User: The target is a DUF1330 domain-containing protein from Gordonia sp.

Target sequence: MELCCLIWATQGNAEGATEYEDEVLALLPDYGGEVVARAIGPGLDDMPHETQFLRLPDQQSLDAYLGDPRRLELNDQREELIERTIVYPVRVTGHR

Starting binder: SLRERALEILREAVRDAREDPEGAQEIAVDALGRLARLYEEEGISSRFANSVAYYYEFLSSIEDEEIGNRAAAEILEWLLRRLEQ

Co-folded model of the target and the binder:
């Protein structure tokens, strides 16, 4: 299954938001997941700071990733660093 | 006040989830859905409202009951602490 994640950092926290995302994305391999592509931009004009394409084997792997205690322990950091997140299912195409 | 209504919703949800841990995900999704609707109706755009919307979708996406219930209990407690500050 493939997901698109759009991430907006809180004002002045683009670097911190990227570091937070580094930490949660580093957990993906434990569940057979991968980052297919990750674009980090300046976040200007209401555009997201990050656009991520993720791949996981199945719903069970996604559930386990979302419920990982190491991810949930980061809730306070997320609240400080992330203004908004949109996640939706996609089909990634094109060159790998 | 709007904050007092939100506190009532979250306190009730936390209490209910503590009393019925196996229903915690369903309790949380219902409570966060109600809270998100309240903020939308009042035209509230805040970081807390964004967090409510995020965790509503987060918990709604988990299909495993044990994982969903454990995450829900933890997230409800966390949201209540944030709002009480």
């Amino acid at each position: 299954m493939e997901l698109c994640c759009l991430i907006w950092a809180t004002q002045g926290n683009a670097e911190g938001a990227t570091e937070y995302e580094d930490e949660v994305l580093a957990l993906l391999p434990d569940y057979g997941g991968e980052v297919v592509a990750r674009a980090i931009g300046p976040g200007l004009d209401d555009m997201p700071h990050e656009t991520q394409f993720l791949r996981l084997p199945d719903q069970q792997s996604l559930d386990a990733y979302l419920g990982d205690p190491r991810r949930l322990e980061l809730n306070d950091q997320r609240e400080e660093l992330i203004e908004r997140t949109i996640v939706y299912p996609v089909r990634v195409t094109g060159h790998r | 006040s709007l904050r007092e209504r939100a506190l009532e919703i979250l306190r009730e949800a936390v209490r209910d989830a503590r009393e019925d841990p196996e229903g915690a995900q369903e309790i949380a999704v219902d409570a966060l859905g109600r809270l998100a609707r309240l903020y939308e109706e009042e035209g509230i755009s805040s970081r807390f409202a964004n967090s409510v919307a995020y965790y509503y979708e987060f918990l709604s996406s988990i299909e495993d009951e044990e994982i969903g219930n454990r995450a829900a209990a933890e997230i409800l407690e966390w949201l209540l602490r944030r709002l009480e500050q």

Advisor: All structures and changes in binding discussed here are computed predictions, with no measurement to confirm them.

User: The first trial is A71G/E74D, in the binder's helix 4. A71 grazes target L72, and E74 rests against it. Is the variant predicted to bind more strongly or more weakly than the start?

Advisor: Much more weakly, so the start remains the reference, the best design so far. D74 still meets target L72, but G71 has no steady contact. Binder F58 also leaves that leucine, and binder S51 loses its hydrogen bond to target E79. Glycine and aspartate both suit helices poorly, which may unsettle this face.

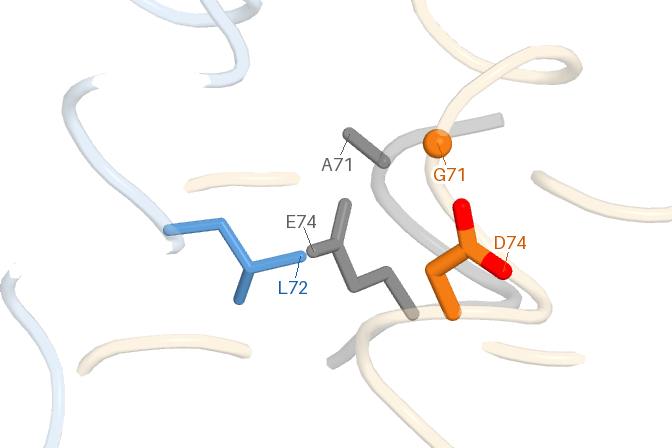
Binder swaps A71G/E74D near target L72, with old side chains in gray, new ones in orange and target residues in blue. Dashes in these pictures mark polar contacts in a single prediction; the text follows the consensus of the predictions, so the two can differ.

User: Next is Y55F/L83A. Binder Y55 in helix 3 hydrogen-bonds to target N75, while binder L83 in helix 4 has no steady contact. Is this predicted to strengthen or weaken binding?

Advisor: To weaken it greatly, with no reliable placement on the target. Phenylalanine lacks the hydroxyl for that hydrogen bond, though shortening L83 could also disturb the binder's own packing.

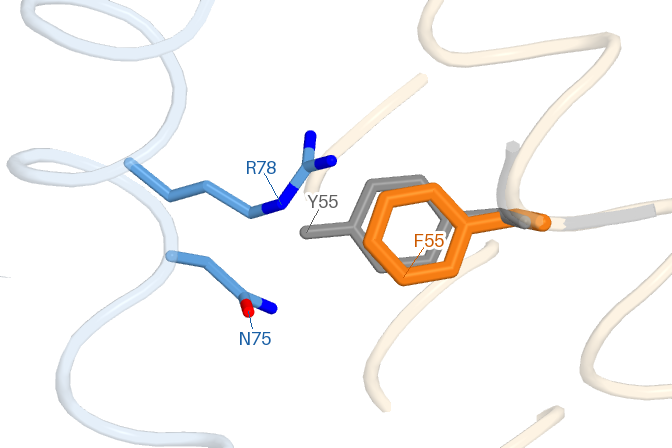
Binder Y55F, overlaid on the reference pose, with target N75 and R78.

User: Binder F48 in helix 3 brushes target E79, and binder R82 in helix 4 lies against it in a salt bridge. With F48Y/R82Q, does the modelled hold change?

Advisor: Yes, it loosens badly, and the binding position becomes uncertain. Neutral glutamine cannot supply the charge that pairs with target E79. That is a plausible cause, although F48Y may contribute.

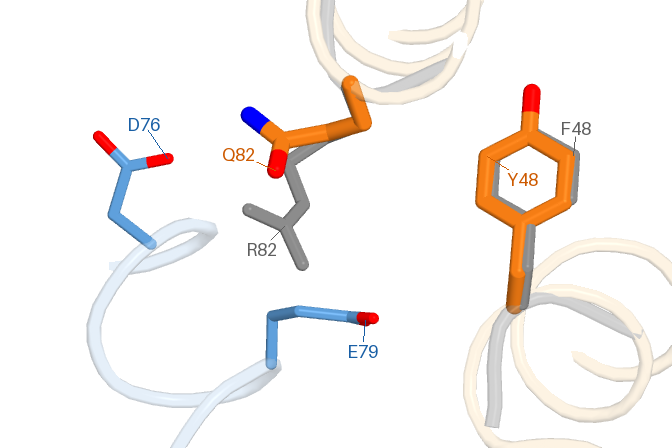
Binder F48Y/R82Q, overlaid on the reference pose, with target D76 and E79.

User: Binder S61, ending helix 3, has a backbone hydrogen bond to target Q59. Binder I67 in helix 4 sits against target D63 and A64. Say whether S61A/I67H raises predicted binding.

Advisor: It doesn't; it lowers it sharply, and no dependable complex emerges. Alanine keeps the backbone groups, so I suspect the more polar histidine fits poorly in the isoleucine's place.

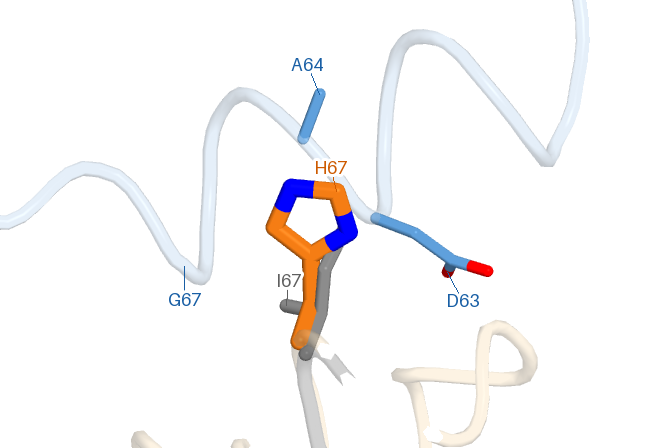
Binder I67H beside target D63, A64 and G67.

User: In the binder's loop between helices 3 and 4, I62 touches target D63 and L66. Binder E63 touches target Q59 and bonds through its backbone to target D63. Tell me if I62R/E63I compromises predicted binding.

Advisor: Yes, severely, and the model cannot place the binder with confidence. Arginine could in principle pair with the aspartate, but it probably covers target L66 less well than a compact hydrophobic side chain.

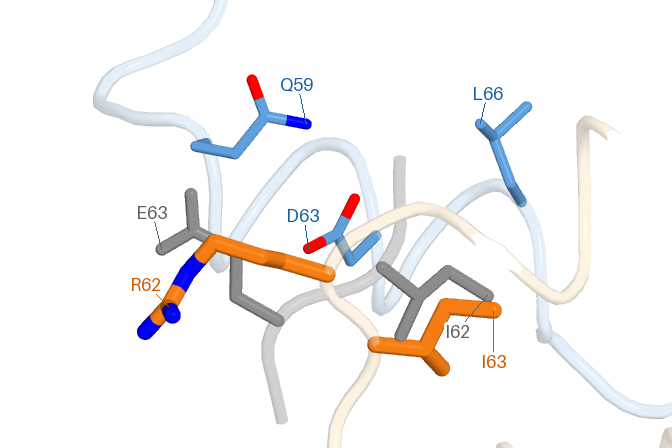
Binder I62R/E63I with target Q59, D63 and L66.

User: Binder F48 grazes target E79. Binder Y54, also in helix 3, hydrogen-bonds to target R71 and lies against target R78 and T85. Is F48G/Y54F a stronger or weaker binder in the prediction?

Advisor: Far weaker. G48 still grazes target E79, and F54 keeps the ring contacts, but the bond to target R71 is gone. The missing hydroxyl may matter, as may a flexible glycine within the helix.

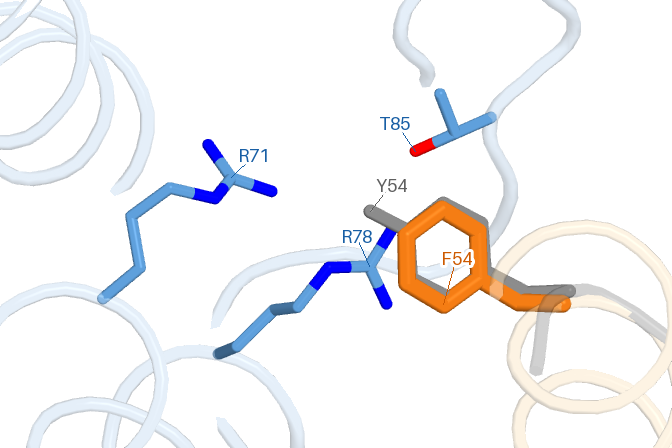
Binder Y54F among target R71, R78 and T85.

User: Y54Q/E63Q replaces that same binder tyrosine, along with the loop glutamate that contacts target Q59 and D63. Is it expected to strengthen or weaken binding?

Advisor: To weaken it substantially, leaving no trustworthy pose. Glutamine can form hydrogen bonds, but at position 54 it offers no broad ring to target R78 and T85. This pair alone cannot show what each swap contributes.

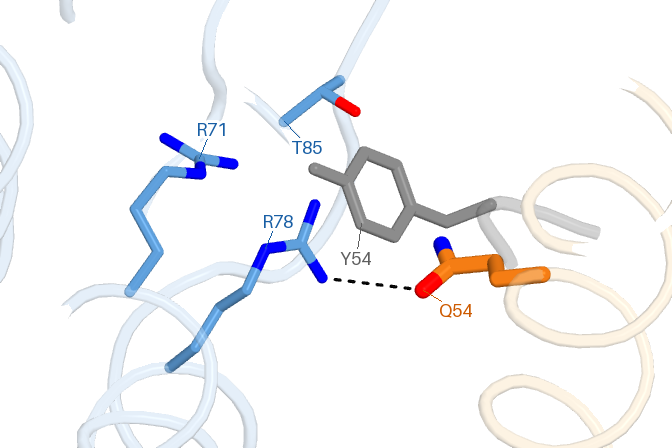
Binder Y54Q with target R71, R78 and T85.

User: Binder I62 meets target D63 and L66, and binder I67 meets target D63 and A64. If we swap in I62K/I67F, does the predicted grip differ?

Advisor: Yes, it is much poorer, and the docking is unresolved. Lysine brings charge beside a leucine, while phenylalanine may be too bulky against the target's helix. Both sites may prefer the isoleucine's shape.

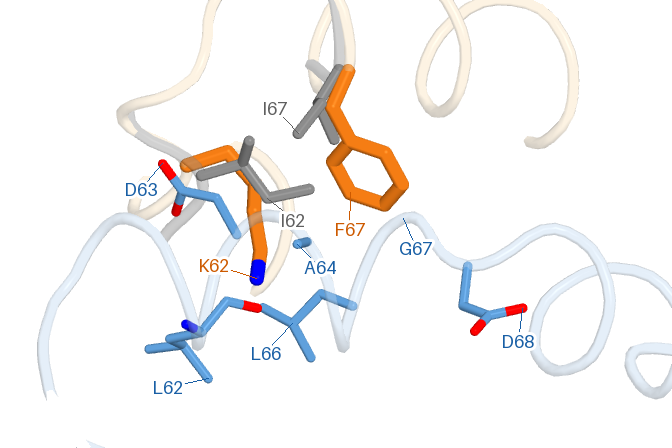
Binder I62K/I67F, overlaid on the reference pose, with target residues including D63, A64 and L66.

User: I62A/E63P changes the binder loop where it meets target Q59, D63 and L66. Say whether it raises computed binding.

Advisor: It doesn't; binding falls steeply, with no convincing arrangement of the two chains. Alanine has little reach toward target L66. Proline restricts the backbone and lacks an amide hydrogen, which could disrupt the loop's bond to target D63.

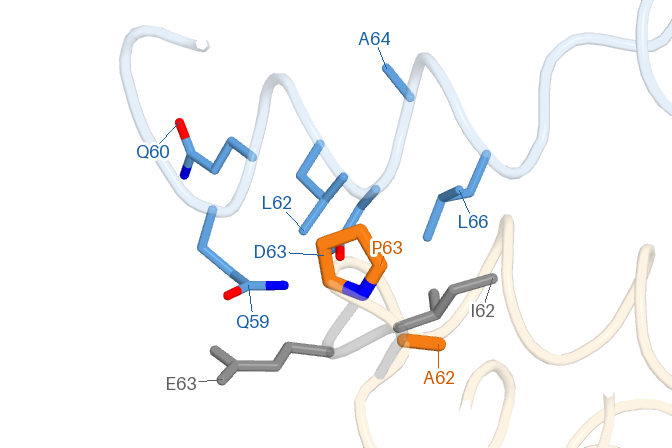
Binder I62A/E63P, overlaid on the reference pose, with target residues including Q59, D63 and L66.

User: Binder W78 in helix 4 covers target N75, D76 and E79 and hydrogen-bonds to D76. Binder E63 contacts target Q59 and D63. Tell me if E63R/W78Y compromises modelled binding.

Advisor: Yes, heavily. Yet R63 and Y78 keep all those contacts, and Y78 adds a hydrogen bond to the backbone of target N75. The contacts do not explain this loss.

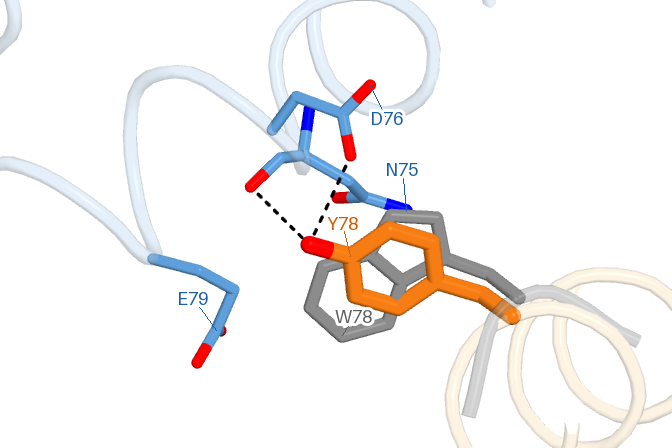
Binder W78Y against target N75, D76 and E79.

User: Y54L/R82N replaces the binder's tyrosine at target R71, R78 and T85, and its arginine paired with target E79. Is the predicted binding stronger or weaker?

Advisor: Much weaker, with no settled binding mode. Leucine has neither ring nor hydroxyl, and asparagine is short and uncharged, so probably neither can do its predecessor's job.

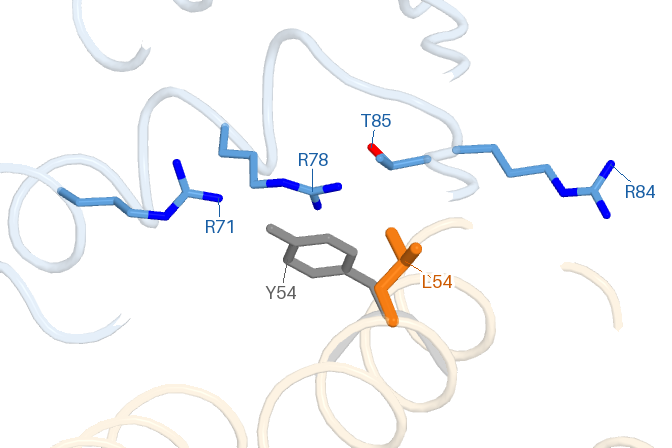
Binder Y54L, overlaid on the reference pose, with target R71, R78, R84 and T85.

User: Binder S51 in helix 3 hydrogen-bonds to target E79, the salt-bridge partner of binder R82. Is S51D/R82L predicted to strengthen or weaken binding?

Advisor: To weaken it greatly, and the binder's position is again in doubt. The pair removes a positive charge and adds a negative one beside target E79, likely turning attraction into repulsion.

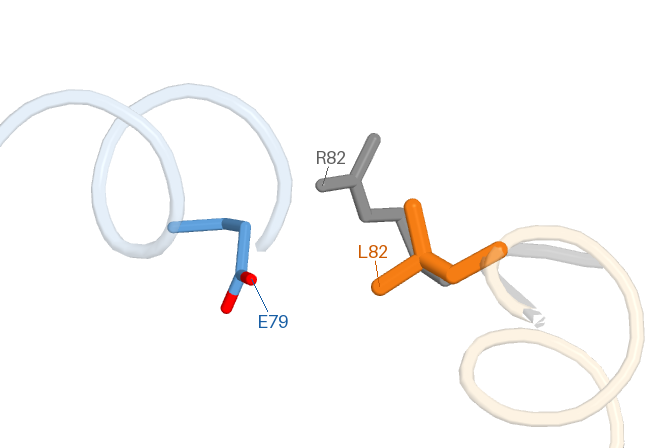
Binder R82L, overlaid on the reference pose, with target E79.

User: Binder I44, in the loop before helix 3, has no steady target contact. Binder E63 touches target Q59 and bonds through its backbone to target D63. With I44V/E63Q, does the modelled hold change?

Advisor: Yes, it holds on far better, and this becomes the reference. V44 stays clear of the target, and Q63 keeps the glutamate's contacts. Binder D64 now touches and hydrogen-bonds to target Q60, and binder N50 rests against target E83.

Removing a negative charge near target D63 may help the loop settle, though I44V could act indirectly. The earlier loss with Y54Q/E63Q now points more toward the missing tyrosine.

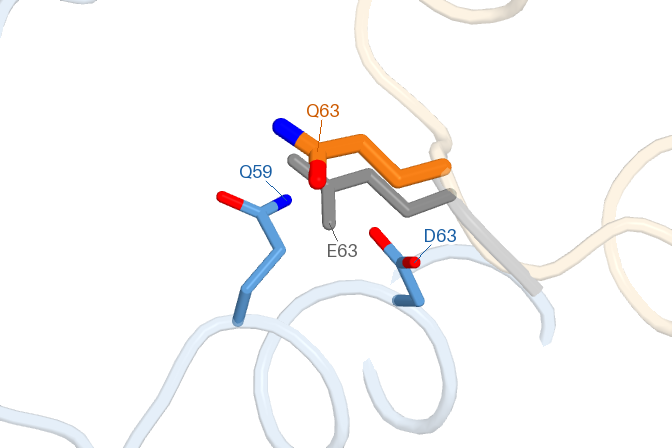
Binder E63Q beside target Q59 and D63.

User: Binder Y55 hydrogen-bonds to target N75. Binder D64 touches target Q60 and D63, bonding to Q60 and, through its backbone, to D63. Say whether Y55N/D64N raises predicted binding over the new reference.

Advisor: It doesn't; it lowers it a great deal. N55 makes no steady contact, and N64 keeps target D63 but loses Q60. Binder Y54 also loses its bond to target R71, and binder N50 its packing against target E83.

Binder R47 shifts, gaining a salt bridge to target E83 and bonds to the backbone of target E79 and I82, but apparently these do not compensate. Asparagine at 55 is probably too short to replace tyrosine.

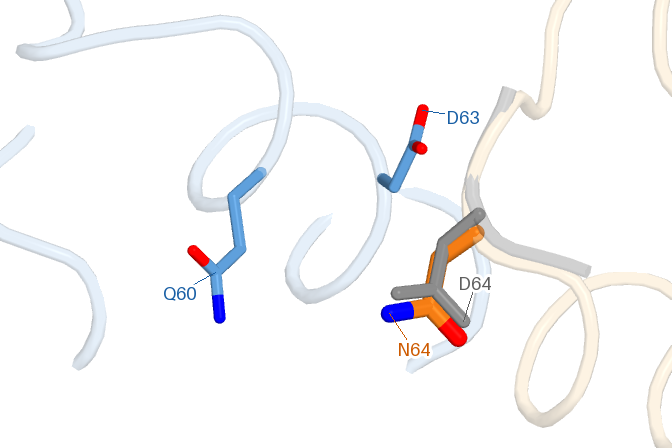
Binder D64N with target Q60 and D63.

User: Binder Q63 and D64 together hold the loop against target Q59, Q60 and D63. Tell me if Q63D/D64Y compromises computed binding.

Advisor: Yes, badly, and no credible pose remains. Aspartate at 63 restores negative charge near target D63, while a bulky tyrosine at 64 may not fit the link to target Q60.

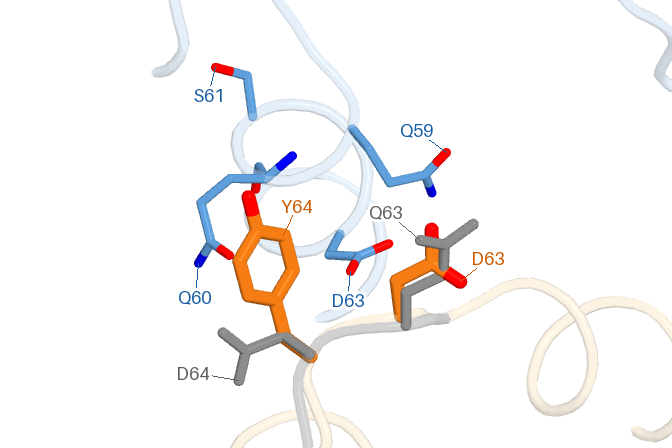
Binder Q63D/D64Y, overlaid on the reference pose, with target Q59, Q60, S61 and D63.

User: Binder I62 lies against target D63 and L66, and binder Q63 contacts target Q59 and D63. Is I62A/Q63R predicted to be stronger or weaker than the reference?

Advisor: Weaker. R63 preserves the glutamine's contacts, but A62 only skims target D63 and no longer reaches L66. Binder F58 gains target G67, while binder N50 loses its packing against target E83. The lost hydrophobic contact is a likely cause, though arginine at 63 also appeared in an earlier loss.

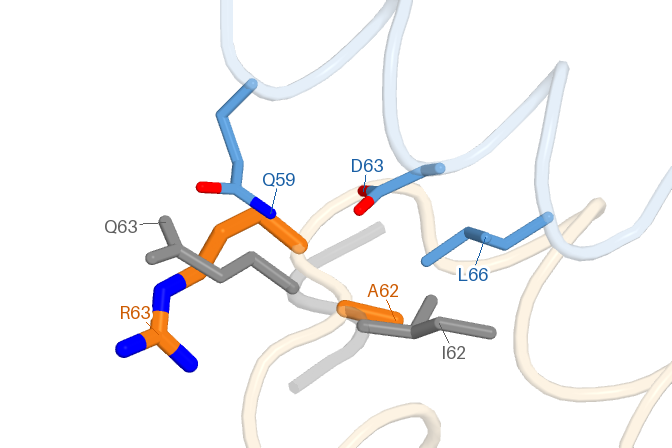
Binder I62A/Q63R with target Q59, D63 and L66.

User: Binder F58 in helix 3 touches target L66 and L72, and binder E74 in helix 4 touches target L72. Is F58M/E74V expected to strengthen or weaken binding?

Advisor: To strengthen it, so this becomes the reference. M58 keeps target L66 but gives up L72, which V74 still touches. Binder F48 gains a backbone hydrogen bond to target E79. Valine plausibly suits a leucine neighbour better than glutamate or the earlier aspartate, and flexible methionine may ease the fit. Neither swap is tested alone.

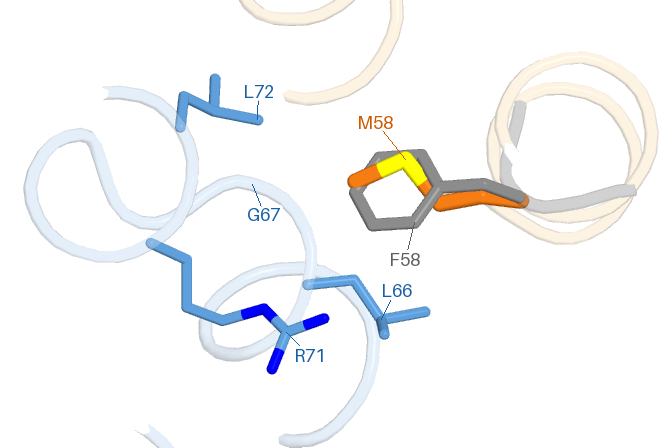
Binder F58M among target L66, G67, R71 and L72.

User: Binder R47 in helix 3 lies along target E79 and E80, and binder D64 bonds to target Q60 and D63. If we swap in R47E/D64E, does the predicted hold differ?

Advisor: Yes, it is far weaker, and the complex cannot be modelled reliably. Glutamate at 47 probably repels the target's glutamates, and the longer side chain at 64 may misalign the bond to target Q60.

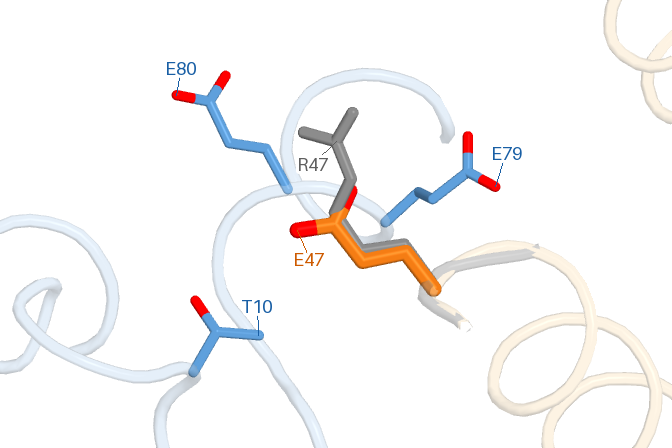
Binder R47E, overlaid on the reference pose, with target T10, E79 and E80.

User: Which design is best overall?

Advisor: The one carrying I44V/F58M/E63Q/E74V. It is predicted to bind far better than the start, with a confidently modelled interface.

Final binder: SLRERALEILREAVRDAREDPEGAQEIAVDALGRLARLYEEEGVSSRFANSVAYYYEMLSSIQDEEIGNRAAAVILEWLLRRLEQ

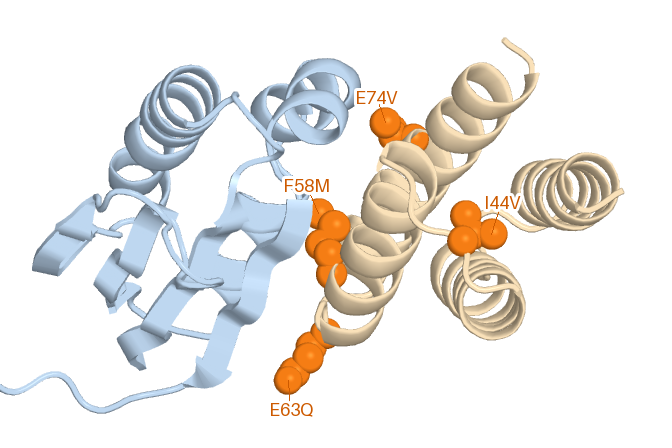
The final complex, with the target in pale blue, the binder in pale orange and side chains that differ from the start as orange spheres.

User: What does this target want from a binder?

Advisor: Every trial pairs swaps, so individual preferences are inferences. At the target's acidic stretch of D76, E79 and E80, the predictions favor arginines at binder 47 and 82 and tryptophan at 78. They favor tyrosines at binder 54 and 55, whose hydroxyls can reach target R71 and N75, with the ring at 54 against target R78 and T85.

Around target A64, L66 and L72, they favor hydrophobic side chains of moderate size: binder M58, I62, I67, V74 and I75. In the binder's loop, neutral Q63 and short D64 suit target Q59, Q60 and D63.

The predictions argue against adding negative charge near target E79, removing the arginines or tyrosines, and making binder 62 charged or tiny. They also disfavor larger rings at 67, glycine in the contacting helices and proline at 63.